Side-chain substitutions in a minibinder designed against MraZ

The target was MraZ, a bacterial transcriptional regulator. The site was a largely helical surface, with adjoining loops and strands, that mixed hydrophobic side chains with several acidic ones. The binder was an 82-residue protein built from helices. All structures and binding outcomes described here were computed predictions, and none was measured.

Target sequence: MTINQDTFTGEFSFTIDAKGRVNIPAKFRQSLAPENDQTFVITRGMDPCIWVYPLTAWQIIEDDLKDLSAISGINRSFIRNTVRYASSVTFDKQGRIMLSTNLLEYSHLKKDALIIGMVNKIEIWDPSILAKVDQQNLKMDSSEYDELADKIIL

Starting binder sequence: GEEEEREARKILRYLLWIVHHIGNQLTEEQREQVRRFVRRVAEEFPELLRAFLRLLERYFGDDSPNSFGRELARFARELLAQ

In silico complex, binder last:
């Protein structure tokens, strides 16, 4: 018995069709807790990739932003820009979601997509972009602070 | 304490996201609020700021178009050199 709701692991390869749709693996769709109503929020990642959150996880992120008392004006600007880059999507009967032109351009996705479970979210990558990012990360010297830095990443 | 550090880490998480996506759109007052918070982290949790600097260097290198991100990396570096 290993199913954890809203957790995602594994790597899958799919193609993006002419309308900009990509399949979300059945394993990931089945991990989505029912309260999400088959809905993901997709947005830009820190790297040139697409970040995919369960709807309820995205709502927690929005709630956390309300608590940033030192930068409350920034919260309104963040919400406005998050709406610009983020959108709610549901998967169709074949398990596909629609990727916007903005997200396709940001991520440099063309035909091939890697769909990667990152435990608390899903990432969608162009394979060549991921390879470049991985190569860049290998060139960085390791640091005793890398584990703590990983805990800061959203 | 440890709870205070955990809260600072959470704030840095969202600051990194905000600076990455809208750093060049922040007002000078908002930028100063970010700098003030980063200075507090330098004083209270310098190991946490060293970790944050790793991320600033990763995402806001010399070729990054994000001018505030680059400034923040320099600022954090200067604080840690003290």
């Amino acid at each position: 018995m290993t199913i954890n709701q809203d957790t995602f692991t594994g790597e899958f390869s799919f193609t993006i069709d002419a309308k900009g749709r990509v399949n979300i693996p059945a394993k990931f769709r089945q991990s989505l807790a029912p309260e999400n109503d088959q809905t993901f929020v997709i947005t830009r990642g820190m790297d040139p990739c697409i970040w995919v959150y369960p709807l309820t996880a995205w709502q927690i992120i929005e709630d956390d932003l309300k608590d940033l008392s030192a930068i409350s004006g920034i919260n309104r600007s963040f919400i406005r820009n998050t709406v610009r880059y983020a959108s709610s999507v549901t998967f169709d009967k074949q398990g596909r979601i629609m990727l916007s032109t903005n997200l396709l351009e940001y991520s440099h996705l063309k035909k091939d997509a890697l769909i990667i479970g990152m435990v608390n979210k899903i990432e969608i990558w162009d394979p060549s972009i991921l390879a470049k990012v991985d190569q860049q990360n290998l060139k960085m010297d390791s640091s005793e602070y890398d584990e703590l830095a990983d805990k800061i990443i959203l | 304490g440890e709870e205070e550090e955990r809260e600072a880490r959470k704030i840095l998480r969202y600051l990194l996201w905000i600076v990455h996506h809208i750093g060049n759109q922040l007002t000078e007052e908002q930028r100063e609020q970010v700098r003030r918070f980063v200075r507090r982290v330098a004083e209270e949790f310098p190991e946490l700021l060293r970790a944050f600097l790793r991320l600033l260097e990763r995402y806001f290198g010399d070729d990054s178009p994000n001018s505030f991100g680059r400034e923040l990396a320099r600022f954090a570096r200067e604080l840690l050199a003290q």

The binder faced the site mainly with its first and third helices. Each variant carried one substitution in the binder and was compared with the baseline, the best design up to that point.

The first variant changed Lys10 to Ile in the first helix, where the lysine had formed a salt bridge with target Asp64. The substitution was predicted to leave stability about the same. Isoleucine made no steady contact with the target, which suggested that the salt bridge contributed little.

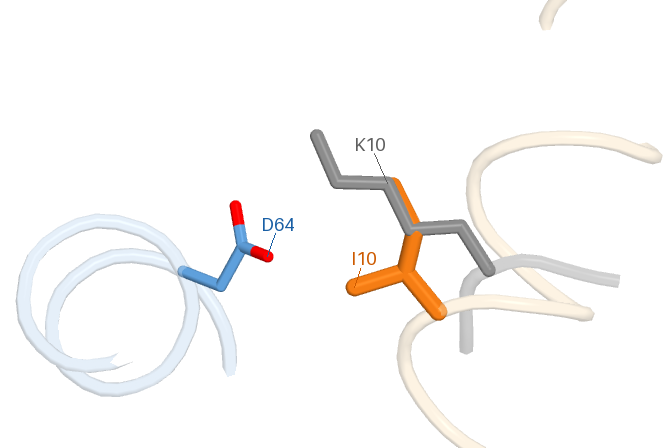
Lys10 to Ile beside target Asp64, with the old side chain in gray, the new one in orange and target residues in blue. The close-ups each come from a single predicted structure, whose polar contacts are dashed; the text goes by what most predictions agree on, which may be fewer bonds.

Gln25, late in the first helix, only grazed target Asn81 and was changed to His. No appreciable change in stability was predicted. Histidine had no lasting target contact, as might be expected at the rim of the interface.

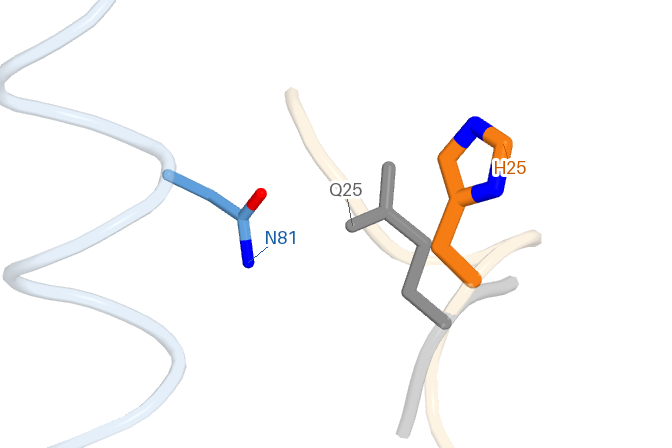
Gln25 to His, shown with target Asn81.

In the third helix, Arg58 to Leu replaced a residue that paired with target Asp47 and rested against target Met140. This was predicted to destabilize the complex. Leucine kept neither contact, and binder Arg13 lost a hydrogen bond to the backbone of target Lys151. The shorter, uncharged side chain probably could not reach across this gap.

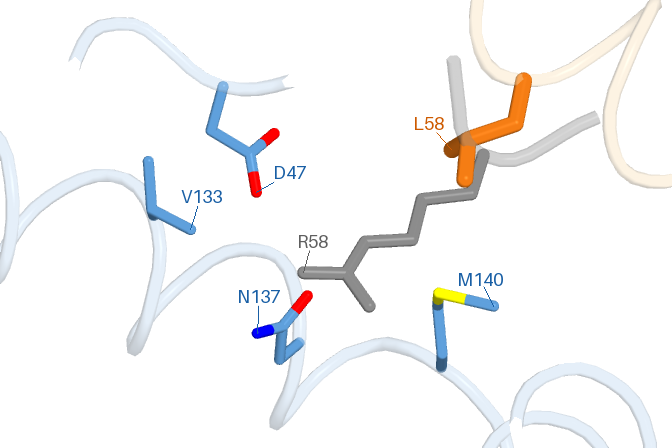
Arg58 to Leu, shown with target Asp47, Val133, Asn137 and Met140.

His20 to Val altered a first-helix residue that lay against target Met46 and hydrogen-bonded to its backbone. The variant was predicted to stabilize the complex and became the baseline. Valine gave up the hydrogen bond but stayed against Met46. A compact nonpolar group may have suited the methionine better than a polar ring did.

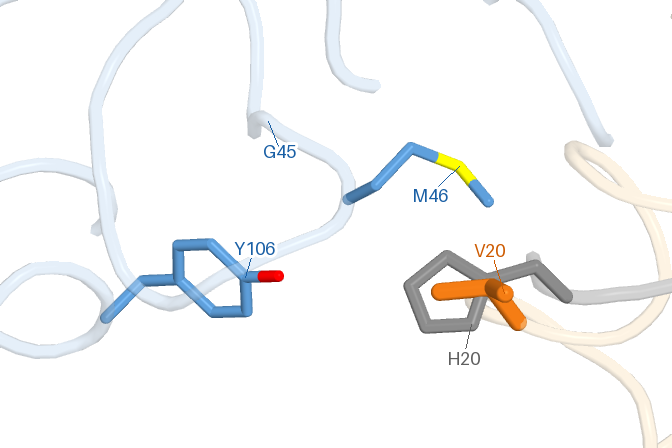
His20 to Val, shown with target Gly45, Met46 and Tyr106.

Next came Glu7 to Gln, early in the first helix, where the glutamate had no steady target partner. The substitution was predicted to destabilize the complex. Glutamine just brushed target Ile71, while binder Glu47 and Arg50 lost contact with target Tyr145. The contacts at position 7 did not explain the result.

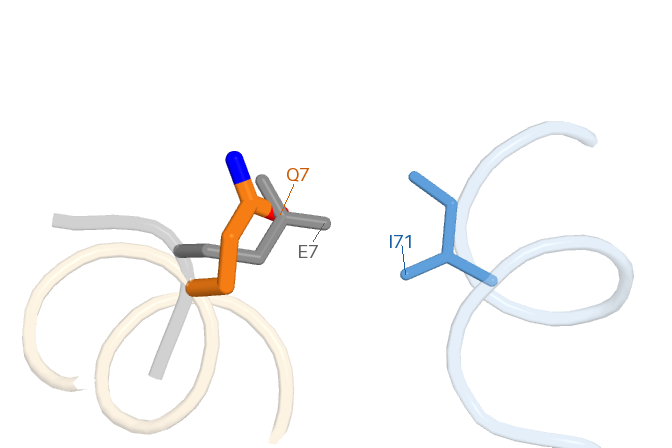
Glu7 to Gln, shown with target Ile71.

Val20 to Leu enlarged the side chain resting on target Met46. The prediction was a less stable complex, so valine was retained. Leucine still touched Met46 but found no additional partner. Since valine also outperformed histidine, small size seemed to matter here, and hydrophobicity alone was apparently not enough.

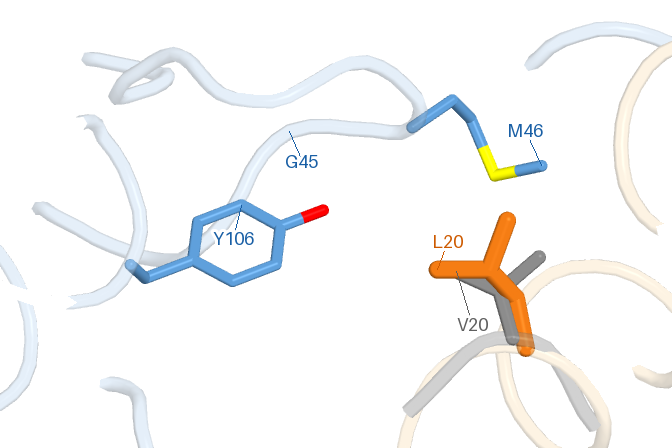
Val20 to Leu, shown with target Gly45, Met46 and Tyr106.

Glu47 to Ile changed a third-helix residue that leaned on target Tyr145. Predicted stability was essentially unchanged, and the baseline stood. Isoleucine met the same tyrosine, suggesting that either side chain could supply this contact and that the charge was dispensable.

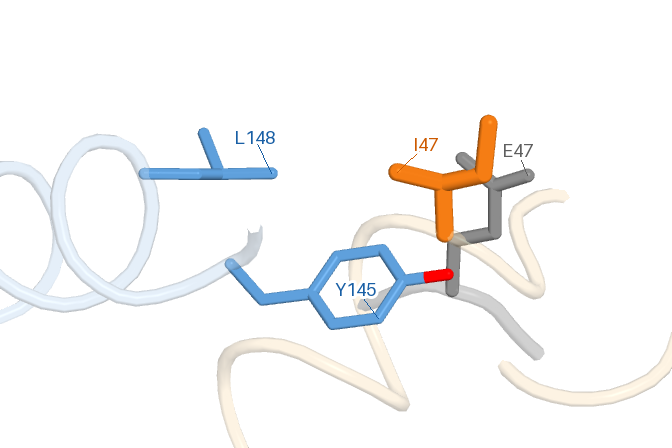
Glu47 to Ile, shown with target Tyr145 and Leu148.

Trp17, in the middle of the first helix, sat against target Met46, Thr82 and Leu154 and was changed to Arg. This was predicted to destabilize the complex greatly. The variant could not be placed reliably on the target, so no new contacts could be assigned. A charged group was probably a poor replacement for a broad ring in these mostly nonpolar surroundings.

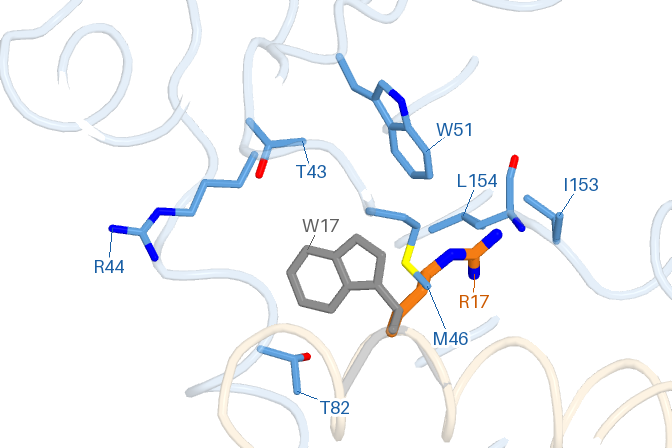
Trp17 to Arg, with the variant overlaid on the baseline pose and shown with target residues including Met46, Trp51, Thr82 and Leu154.

Leu55 to Ile reshaped a third-helix side chain that nestled against target Ala149, Ile152 and Ile153. The variant was predicted to destabilize the complex. Isoleucine kept Ile152 and Ile153 but traded Ala149 for Leu148, and binder Arg13 lost its hydrogen bonds to the backbone of target Lys151 and Ile152. Branching closer to the main chain may have shifted how the helices sat on this patch.

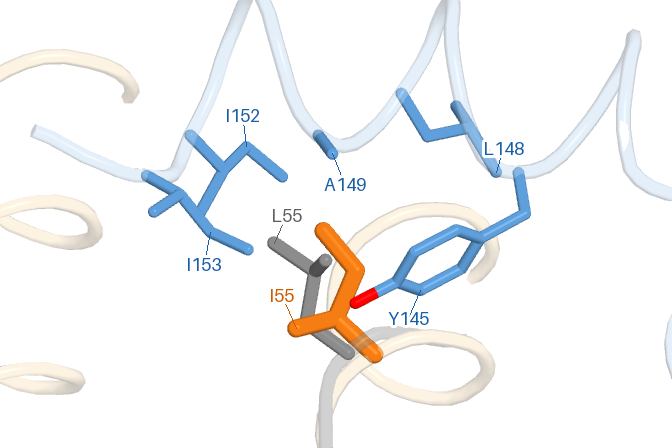
Leu55 to Ile, shown with target Tyr145, Leu148, Ala149, Ile152 and Ile153.

Lys10 to Asn revisited a residue that, in this baseline, lay against target Asp64. A loss of stability was predicted. Asparagine made only glancing contact with target Leu68, and binder Arg13 lost its hydrogen bond to target Ile152. Isoleucine had given up Asp64 without a penalty in the starting design, so the cause may instead have been asparagine's weak tendency to form helices.

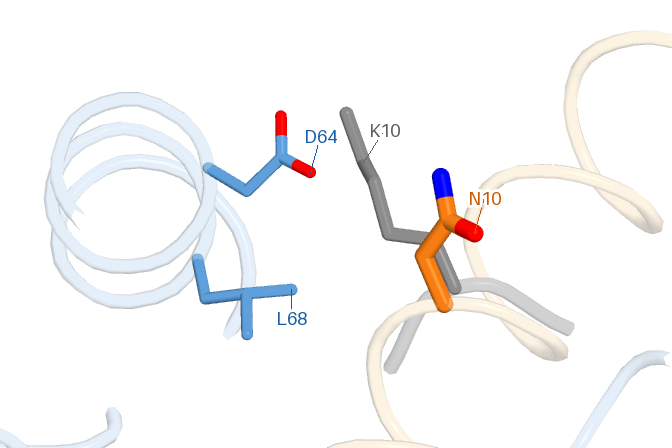
Lys10 to Asn, shown with target Asp64 and Leu68.

In the second helix, Gln33 lightly touched target Gly73 and Ile74 and was changed to Glu. The complex was predicted to be about as stable as before, and glutamine was kept. Glutamate met target Ile71 and hydrogen-bonded to the backbone of target Ser72 and Gly73. The cost of stripping water from a carboxylate may have offset these gains.

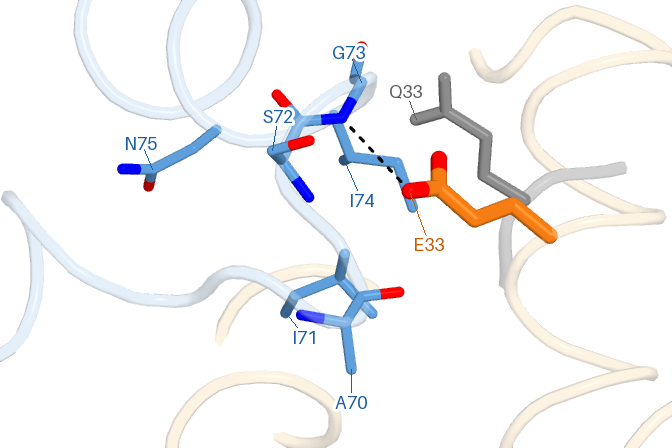
Gln33 to Glu, shown with target residues Ala70 through Asn75.

Arg58 to Asp reversed the charge of a residue that rested on target Met140 in this baseline. The substitution was predicted to destabilize the complex severely. Aspartate scarcely reached Met140, and binder Arg13 lost its hydrogen bonds to target Lys151 and Ile152. Lost reach was again a likely cause, perhaps compounded by a negative charge in an acidic part of the target.

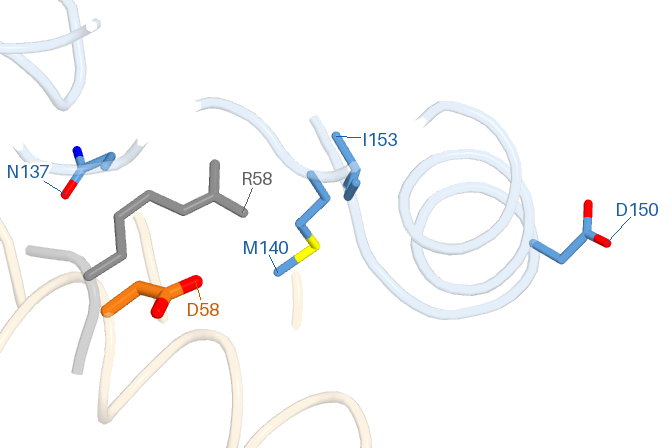
Arg58 to Asp, shown with target Asn137, Met140, Asp150 and Ile153.

Arg54 to Asp changed a third-helix residue that formed a salt bridge with target Asp146, hydrogen-bonded to the backbone of target Asp141 and touched target Ser143. A large destabilization was predicted. Aspartate lost these interactions, touched target Leu148 and lay close to the like-charged target Glu144. Replacing attraction with repulsion probably loosened this helix, as binder Glu47, Leu48 and Arg50 also lost contacts.

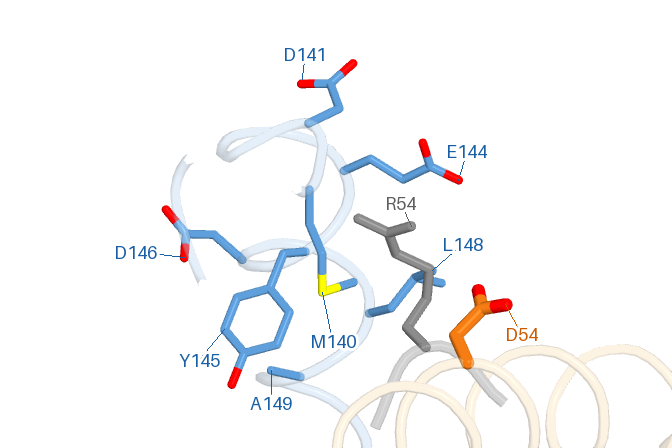
Arg54 to Asp, shown with target residues including Asp141, Glu144, Asp146 and Leu148.

Leu16 to Lys replaced a first-helix side chain that packed against target Met46. The complex was predicted to be far less stable. No dependable binding arrangement emerged, leaving the lysine's contacts unknown. Its charge may have disrupted the nonpolar cover that binder Leu16, Trp17 and Val20 gave the methionine.

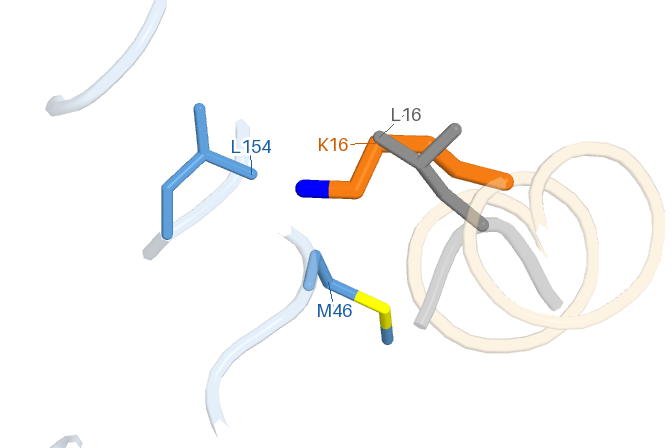
Leu16 to Lys, shown with target Met46 and Leu154.

Arg58 to Ser put a small, neutral residue where the arginine had met target Met140. This was predicted to destabilize the complex strongly. Serine held no steady target contact, and binder Arg13 again lost its hydrogen bonds to target Lys151 and Ile152. Because leucine, aspartate and serine all fared worse, the position appeared to need arginine's length, its positive charge or both.

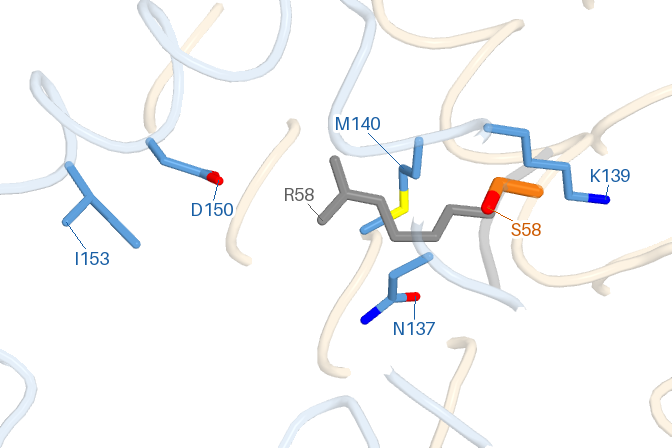
Arg58 to Ser, shown with target Asn137, Lys139, Met140, Asp150 and Ile153.

His21 to Phe changed a first-helix residue that touched target Arg44 and hydrogen-bonded to the backbone of target Gly45. The substitution was predicted to stabilize the complex and was carried forward. Phenylalanine lost the hydrogen bond but packed against target Arg44, Gly45, Phe78 and Tyr106. Its larger, nonpolar ring probably filled this partly aromatic hollow more completely.

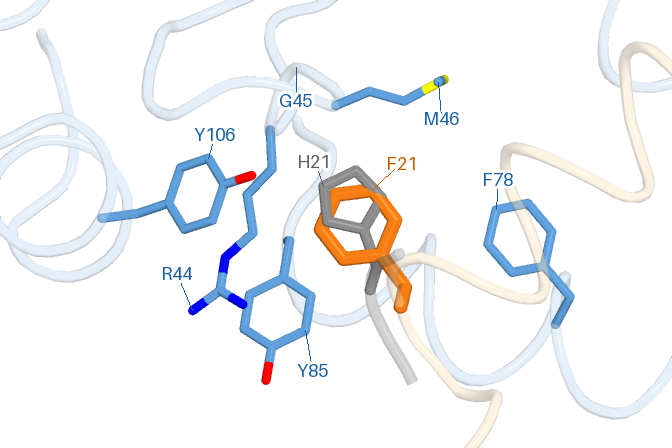
His21 to Phe, shown with target Arg44, Gly45, Met46, Phe78, Tyr85 and Tyr106.

The best design overall combined His20 to Val with His21 to Phe. It was predicted to form a more stable complex than the starting design, and its interface was modelled with confidence.

Final binder sequence: GEEEEREARKILRYLLWIVVFIGNQLTEEQREQVRRFVRRVAEEFPELLRAFLRLLERYFGDDSPNSFGRELARFARELLAQ

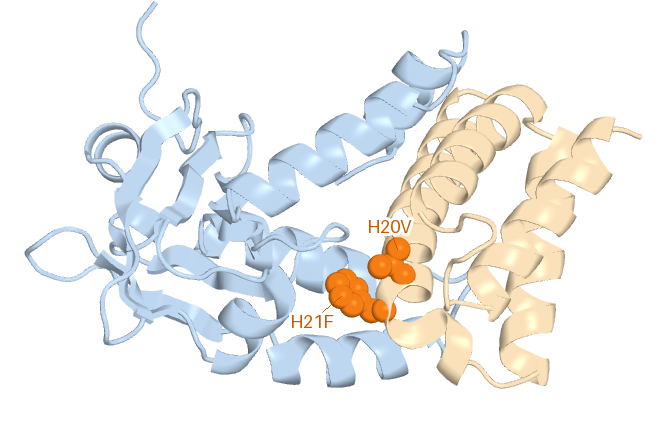
The final complex, with the target in pale blue, the binder in pale orange and the side chains that differ from the start as orange spheres.

Taken together, the predictions favored a nonpolar first-helix face around target Met46 and Phe78. On the binder, this meant leucine at position 16, tryptophan at 17, a compact valine at 20 and phenylalanine at 21. On the third helix, they favored leucine at 55 against target Ala149, Ile152 and Ile153, with arginines at 54 and 58. In the final model these arginines paired with target Asp146 and Asp47, respectively.

Binder Arg13 and Tyr14 also sat in the interface, hydrogen-bonding to the target's C-terminal backbone and Asp64, respectively, but neither was substituted. Binder positions 25, 33 and 47 each tolerated the replacement tried, and position 10 tolerated isoleucine but not asparagine. The predictions disfavored positive charge at binder positions 16 and 17, leucine in place of valine at 20, isoleucine at 55 and glutamine at 7. They also weighed against acidic residues at 54 and 58, and against shorter neutral ones at 58.